Target: BPTI/Kunitz inhibitor domain-containing protein from Bombycoidea.

Target sequence: MLSVLYKFILFMHTFAVVYFYIEGAKLNTTASEEDISSHDWTVLCKFQANRFDCTNGKELYRKFYYDLKMEDCKTFNFGQCPNSMNHFDTLDDCQSTCRDRGLRPIDYNISAKIYCQLQPDFGECNSYYPMWYFDVSHRTCHGFSYSGCGGNKNRFPDSQTCSTTCITALHLYSTFS

Starting minibinder sequence: DDDDRERYRRRFIRRLRRRLRRLLRQFYGEDYDGIDLDNFRQFLRRFPPEMRRFIIDEKDDLHREMQNE

This is the structural model for those sequences.
């Protein structure tokens, strides 16, 4: 009886250790191969409309994007850069995906690869603080006014911190604006 | 410093109110009284989406102008 119980406990412990190791390896592999397109539309609808020309002047497409300032969709010239997800072929697709569903707040456990691409957000308070956000269309940091609470992480106290963080995270070294 | 932040806030609100009076006069043809910027998001709710975008852009344009001074 004790020998059987001991063997069962040892088996269950070994199985649990192997199981957690496998799950840890899966999570580690997924994190190391992060794909921006795997994120939920609650995040992707809040990306900036990326107007940077990735076509080398060949062809731009008129697309729709969700604008947080308007809380609705509008047109823009899409430069076809990879990993730019806030663009739609039709107004109906943009509105049904981003406007009509209601967007939940973003989880603050997102990487700089994600938050450097978010539209700047004034936030929920009543102050006016001078801050910077990374502008993906110009690949430079721009000033904006921040309320003091809420919003997202595309917000920096100075231009150098903004540039260092986002140019590094998006691998935009040697880019001239 | 809290004193510097409050001084900046007062200057910013004063200048923004002047710009918004001009903007709103341009689009609506009349002067707005009582532009209350102590709650910016509540102020924005008075306007349609296109005007909210213009007001937000004016706020951020003013901010960038003041950073260059």
């Amino acid at each position: 009886m004790l020998s059987v119980l001991y063997k069962f406990i040892l088996f269950m412990h070994t199985f649990a250790v192997v199981y957690f190791y496998i799950e840890g390896a899966k999570l580690n592999t997924t994190a190391s191969e992060e794909d921006i397109s795997s994120h939920d539309w609650t995040v992707l609808c809040k990306f900036q409309a990326n107007r940077f020309d990735c076509t080398n002047g060949k062809e731009l497409y008129r697309k729709f994007y969700y604008d947080l300032k308007m809380e609705d969709c509008k047109t823009f010239n899409f430069g076809q850069c990879p990993n730019s997800m806030n663009h739609f072929d039709t107004l109906d697709d943009c509105q049904s995906t981003c406007r009509d569903r209601g967007l939940r707040p973003i989880d603050y456990n997102i990487s700089a690869k994600i938050y450097c691409q978010l539209q700047p957000d004034f936030g929920e308070c009543n102050s006016y603080y001078p801050m910077w956000y990374f502008d993906v269309s110009h690949r430079t940091c721009h000033g904006f006014s921040y309320s003091g609470c809420g919003g997202n992480k595309n917000r920096f106290p100075d231009s150098q911190t903004c540039s260092t963080t986002c140019i590094t995270a998006l691998h935009l070294y040697s880019t001239f604006s | 410093d809290d004193d510097d932040r409050e001084r900046y806030r007062r200057r910013f609100i004063r200048r923004l109110r002047r710009r918004l009076r001009r903007l709103l006069r341009q689009f609506y043809g009349e002067d707005y009284d009582g532009i209350d910027l102590d709650n910016f998001r509540q102020f924005l709710r008075r306007f349609p989406p296109e005007m909210r975008r213009f007001i937000i852009d004016e706020k951020d344009d003013l901010h960038r102008e003041m950073q260059n001074e």

All structures and binding outcomes here are predicted by computation, and none is measured in a laboratory.

## Design 1

The binder mutations are glutamate 58 to glutamine and lysine 59 to leucine. Glu58 has no steady target contact, while Lys59 lies against target Phe122, Tyr128 and Ser145, hydrogen-bonding to the Ser145 backbone. Does the binder now bind more or less avidly?

Result: Much more avidly, the prediction suggests, and this becomes the baseline for further mutations. Leu59 keeps those neighbours without the hydrogen bond. Binder Glu50 reaches target Met70, and the backbones of binder Asp38 and Phe40 replace Arg9 and Asn39 in engaging target Asn126. Leucine probably suits the aromatic surroundings better than a charge does, though Gln58 may contribute.

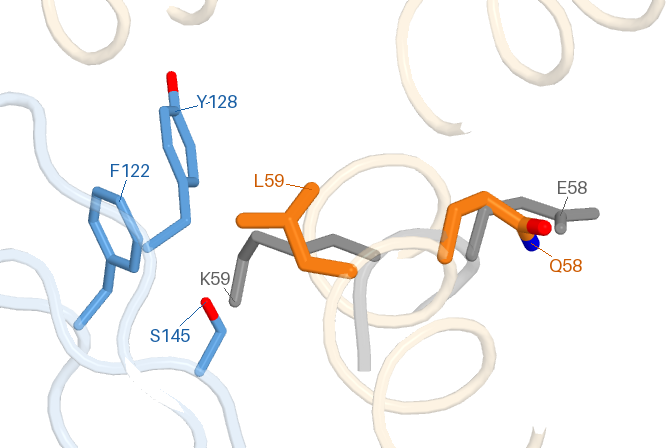
Lysine 59 to leucine, with glutamate 58 to glutamine, showing old side chains in gray, new in orange, and target Phe122, Tyr128 and Ser145 in blue. Only one of the repeated predictions is pictured each time, with dashes for its possible hydrogen bonds; only those that persist from model to model count as bonds in the text.

## Design 2

Binder Leu59 sits against target Phe122, Tyr128 and Ser145, and binder Gln67 grazes target Pro130 and Trp132. Is a variant with leucine 59 to valine and glutamine 67 to asparagine likely to gain or lose affinity?

Result: Likely to lose a great deal, with no reliable complex predicted. Valine may be too short to reach the aromatic rings, although its effect is not isolated.

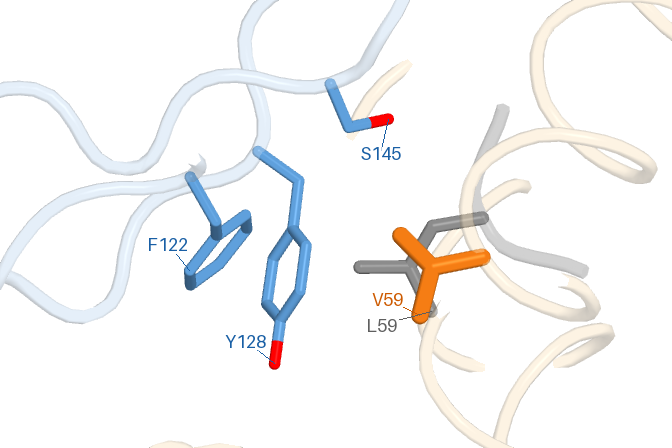
Leucine 59 to valine, beside target Phe122, Tyr128 and Ser145.

## Design 3

Target Lys69 touches binder Ile56 and forms a salt bridge with binder Asp57. Evaluate isoleucine 56 to glutamate with aspartate 57 to glutamine: better binder, worse binder, or equivalent?

Result: A far worse binder is predicted, with no dependable placement. Losing both nonpolar packing and an established charge pair plausibly loosens the hold on that lysine.

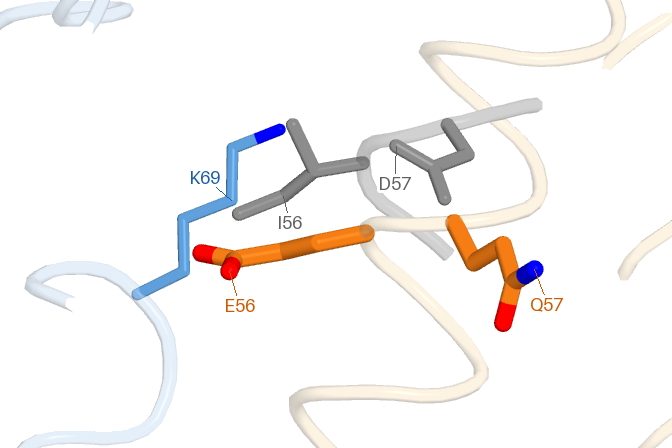
Isoleucine 56 to glutamate and aspartate 57 to glutamine, beside target Lys69.

## Design 4

Binder Arg53 pairs with target Asp67 and touches Lys69 and Met70, close to the like charges of Lys69 and Lys74. Binder Leu59 meets target Phe122, Tyr128 and Ser145. Is the variant with arginine 53 to histidine and leucine 59 to phenylalanine expected to bind less well than the baseline?

Result: Yes, much weaker binding is predicted, and the bound arrangement is uncertain. Phenylalanine may crowd the target's rings, and histidine probably cannot keep the salt bridge.

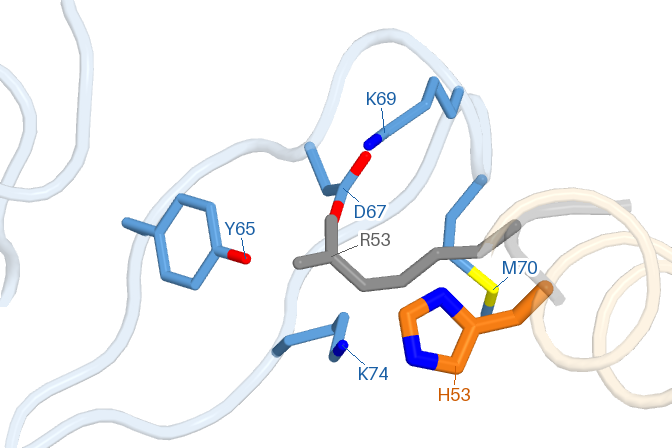
Arginine 53 to histidine, near target Asp67, Lys69, Met70 and Lys74.

## Design 5

Binder Arg53 pairs with target Asp67, and binder Arg64 hydrogen-bonds to the target's Gly143 backbone. After arginine 53 to lysine and arginine 64 to lysine, is binding more or less avid?

Result: Much less avid, by prediction. Lys53 retains the salt bridge and touches target Lys69 and Met70, but Lys64 finds no lasting partner. This suggests that charge alone cannot replace arginine's reach and hydrogen bonding at position 64, though either mutation could contribute.

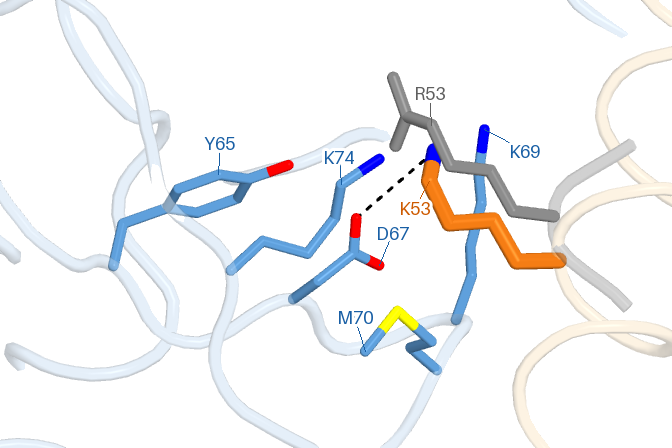
Arginine 53 to lysine, near target Asp67, Lys69, Met70 and Lys74.

## Design 6

Binder Asp60 pairs with target Lys69, touches Phe144 and hydrogen-bonds to the Ser145 backbone. Binder His63 meets target Tyr129 and Pro130 and hydrogen-bonds to Ser145. Is affinity likely to rise or fall with aspartate 60 to asparagine and histidine 63 to valine?

Result: It is predicted to rise, and both mutations join the baseline. Asn60 keeps the old contacts except the salt bridge. Val63 nestles against target Pro130, Gly143, Phe144 and Ser145, and binder Gln67 settles on target Trp132. A compact nonpolar residue may fit this strand surface better, but the credit belongs to the pair.

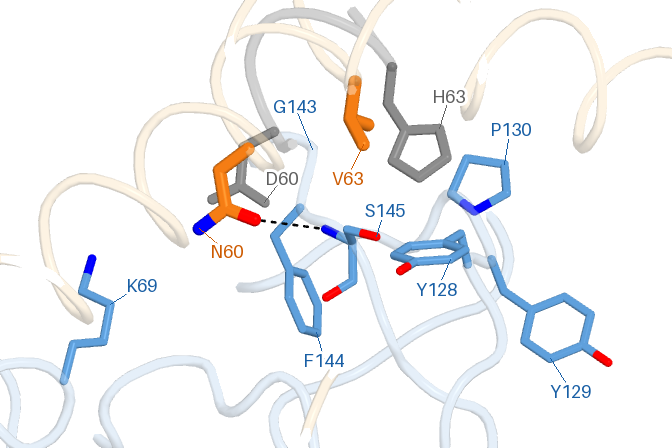
Histidine 63 to valine and aspartate 60 to asparagine, with target Lys69, Pro130, Gly143, Phe144 and Ser145.

## Design 7

Binder Leu59 faces target Phe122 and Tyr128, while binder Val63 covers target Pro130 and Gly143 through Ser145. Evaluate leucine 59 to alanine with valine 63 to arginine: better, worse, or equivalent?

Result: Far worse in the prediction, which finds no convincing complex. Alanine probably leaves a gap, while arginine brings bulk and charge to a close-fitting surface.

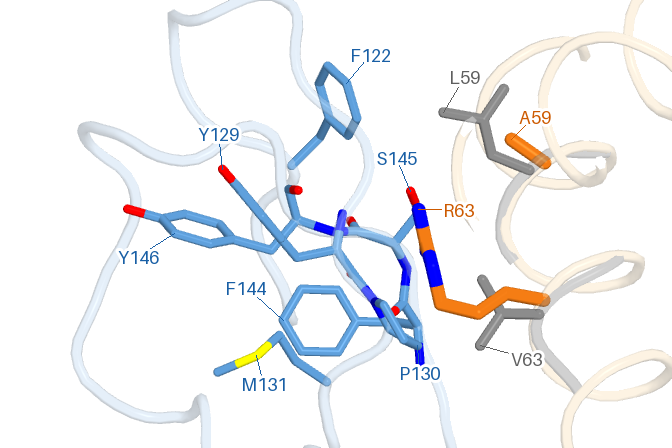
Valine 63 to arginine and leucine 59 to alanine, overlaid on the baseline pose near target Phe122, Pro130, Phe144 and Ser145.

## Design 8

Neither Gly34, in a binder loop, nor Phe54, in its third helix, steadily touches the target. Is weaker binding predicted with glycine 34 to aspartate and phenylalanine 54 to proline?

Result: No; better binding is expected, and this becomes the baseline. Neither new residue makes steady contact either. At target Asn126, binder Arg9 and Asn39 regain contact while binder Phe40 loses its hydrogen bond. The contacts do not readily explain the gain.

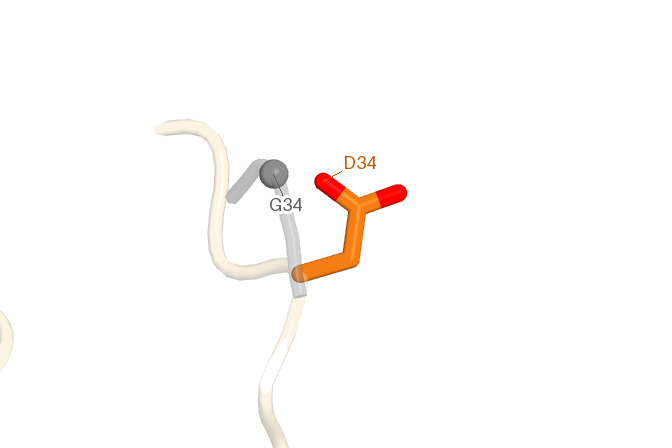
Glycine 34 to aspartate, with no target residue close enough to draw.

## Design 9

Binder Arg53 engages target Asp67, Lys69 and Met70, and binder Asn60 engages target Phe144 and Ser145. After arginine 53 to methionine and asparagine 60 to proline, does the binder bind more or less avidly?

Result: Much less avidly, it seems, with no trustworthy complex computed. Proline cannot donate asparagine's hydrogen bond and may distort the helix where it meets the target. Methionine's share is unknown.

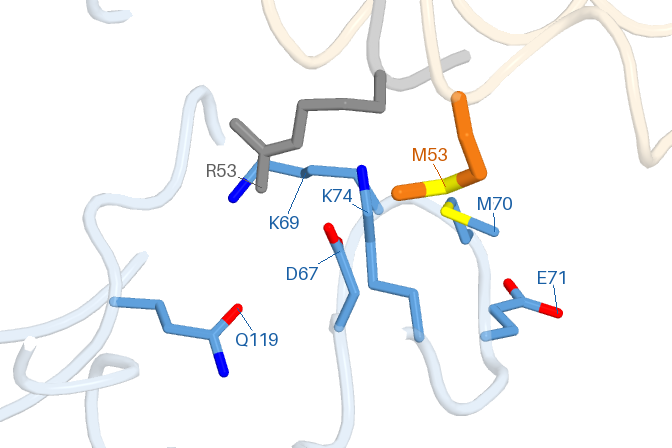
Arginine 53 to methionine, overlaid on the baseline pose near target Asp67, Lys69 and Met70.

## Design 10

Binder Arg41, in the second helix, forms a salt bridge with target Glu124, as binder Arg53 does with target Asp67. Is a variant with arginine 41 to glutamine and arginine 53 to valine likely to gain or lose affinity?

Result: It is expected to gain affinity and becomes the baseline. Gln41 still touches target Glu124 and hydrogen-bonds to the Gly123 and Cys125 backbones. Val53 rests on target Lys69 and Met70. Binder residues 39 to 41 hydrogen-bond to target Asn126, and binder Leu16 reaches target Tyr128. This closer fit to the loop may outweigh the lost salt bridges.

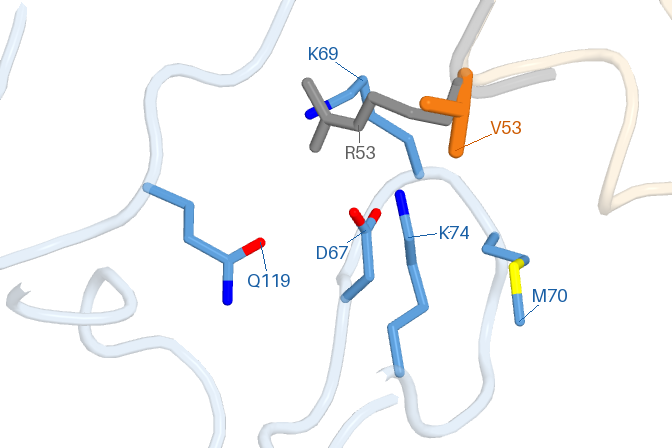
Arginine 53 to valine, near target Asp67, Lys69, Met70 and Lys74.

## Design 11

Binder Val53 touches target Lys69 and Met70, and binder Asn60 holds target Phe144 and Ser145. Evaluate valine 53 to glutamine with asparagine 60 to aspartate: better binder, worse binder, or equivalent?

Result: A much worse binder, as modelled. Gln53 only brushes target Asp67 and Lys74, and Asp60 loses steady contact. Binder Glu50 and Ile56 leave target Met70 and Phe122, respectively. Since Asp60 makes contacts in earlier baselines, the cause may be Gln53 or the combination.

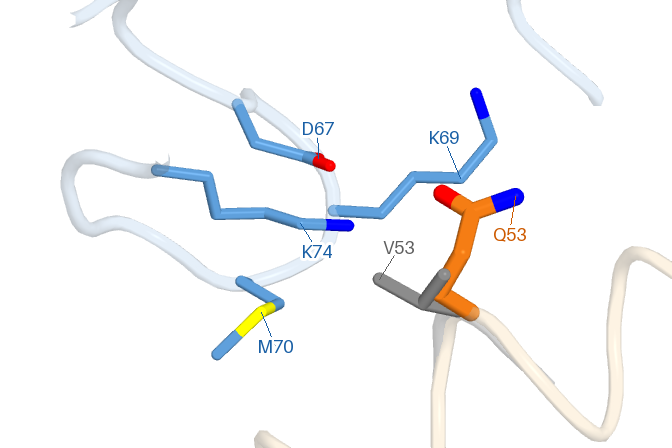
Valine 53 to glutamine, near target Asp67, Lys69, Met70 and Lys74.

## Design 12

Binder Gln41 hydrogen-bonds to the target backbone at Gly123 and Cys125, and binder Asn60 does so at Ser145. After glutamine 41 to methionine and asparagine 60 to tyrosine, is the variant expected to bind less well than the baseline?

Result: Yes, far weaker binding is predicted, without a clear docking position. Both side-chain amides are gone, probably along with their hydrogen bonds, and tyrosine may be too large.

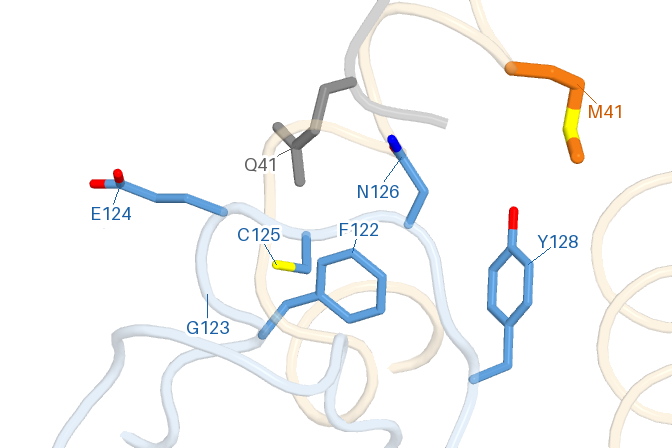
Glutamine 41 to methionine, overlaid on the baseline pose near target Gly123, Glu124, Cys125 and Asn126.

## Design 13

Binder Ile13, in the first helix, touches target Tyr128, and binder Phe40 lies against target Phe122 and Tyr128. After isoleucine 13 to alanine and phenylalanine 40 to tyrosine, is binding more or less avid?

Result: Far less avid, according to a prediction that leaves the complex unresolved. Alanine likely uncovers part of target Tyr128, and the added hydroxyl may fit poorly among the rings.

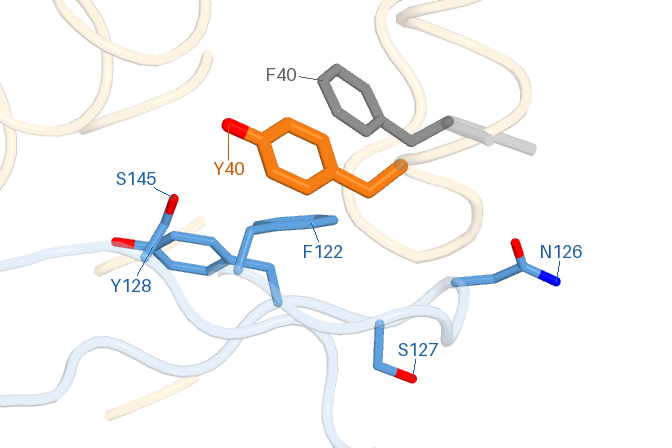
Phenylalanine 40 to tyrosine, near target Phe122, Asn126 and Tyr128.

## Design 14

Binder Phe12 contacts target Tyr128, and binder Ile56 spans target Lys69 and Phe122. Is affinity likely to rise or fall with phenylalanine 12 to asparagine and isoleucine 56 to valine?

Result: It is predicted to fall sharply, and the binder cannot be placed reliably. Both mutations remove nonpolar surface, probably loosening the packing around the target's aromatic residues.

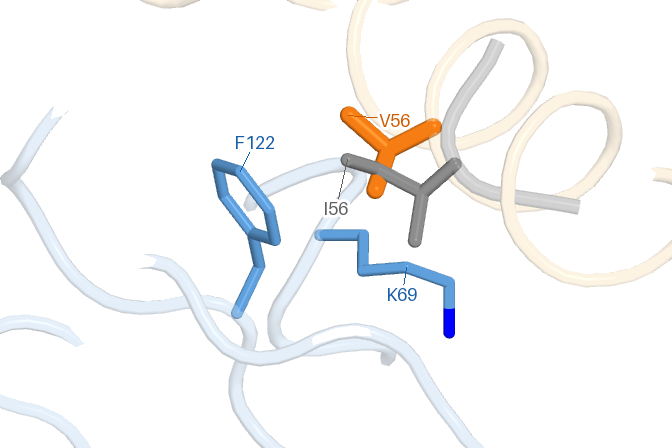
Isoleucine 56 to valine, overlaid on the baseline pose near target Lys69 and Phe122.

## Design 15

Binder Arg9 hydrogen-bonds to the target's Asn126 backbone and leans on Tyr128, while binder Glu50 touches target Met70. Evaluate arginine 9 to asparagine with glutamate 50 to glutamine: better, worse, or equivalent?

Result: Much worse by computation, with no settled binding mode. Asparagine may be too short to reproduce arginine's contacts, though the lost charge at position 50 could also matter.

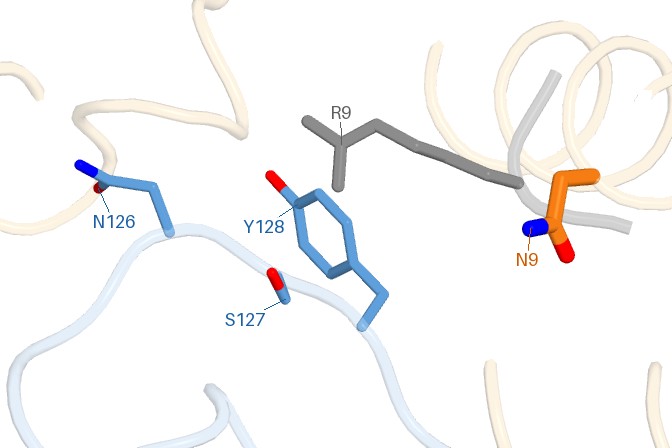
Arginine 9 to asparagine, overlaid on the baseline pose near target Asn126, Ser127 and Tyr128.

## Design 16

Binder Phe40 and Ile56 share target Phe122 and also touch target Tyr128 and Lys69, respectively. Is the variant with phenylalanine 40 to methionine and isoleucine 56 to proline expected to bind less well than the baseline?

Result: Yes, much weaker binding is predicted, and no credible complex emerges. Flexible methionine may substitute poorly for a flat ring, while proline may disturb both packing and helix shape here.

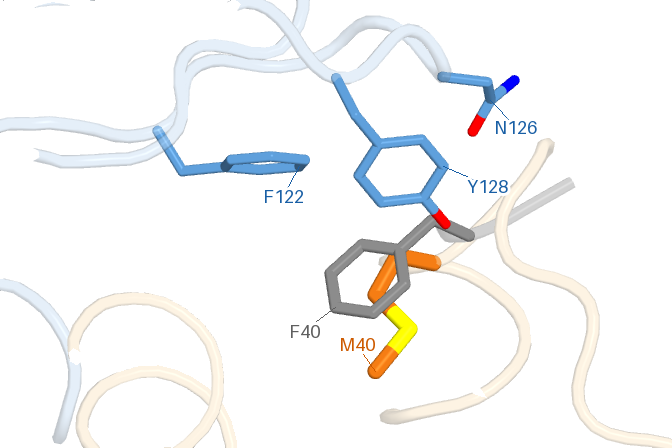
Phenylalanine 40 to methionine, overlaid on the baseline pose near target Phe122, Asn126 and Tyr128.

## What the predictions favor

Design 10 is the best overall, with far better predicted binding than the start. It carries the mutations of designs 1, 6, 8 and 10.

Final sequence: DDDDRERYRRRFIRRLRRRLRRLLRQFYGEDYDDIDLDNFQQFLRRFPPEMRVPIIDQLNDLVREMQNE

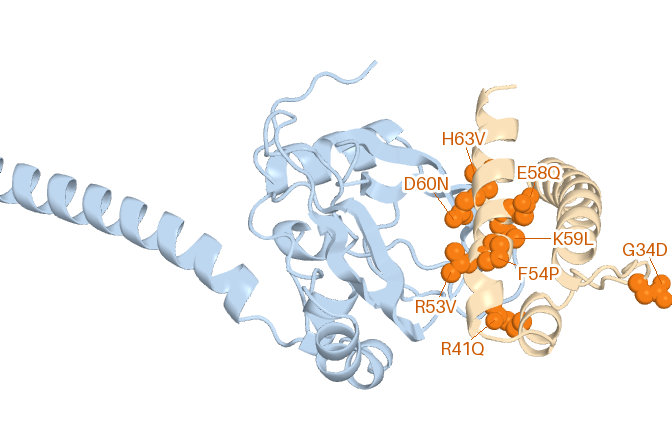
The final complex, with the target pale blue, the binder pale orange and side chains that differ from the start as orange spheres.

Because mutations come in pairs, individual preferences remain inferences. The predictions favor nonpolar cover for target Phe122 and Tyr128, supplied by binder Phe12, Ile13, Leu16, Phe40, Ile56 and the medium-sized Leu59. They also favor compact valines at binder position 53, against target Lys69 and Met70, and at 63, against the target's strands. Around this packing, binder Arg9, Gln41, Asn60 and Arg64 donate hydrogen bonds to the target backbone, while some salt bridges appear dispensable.

In the binder, the predictions argue against shrinking or enlarging Leu59, replacing Phe40, making the nonpolar contacts smaller or more polar, and removing those hydrogen-bond donors. Proline is accommodated at position 54, which lacks steady target contact, but appears best avoided at the contacting positions 56 and 60.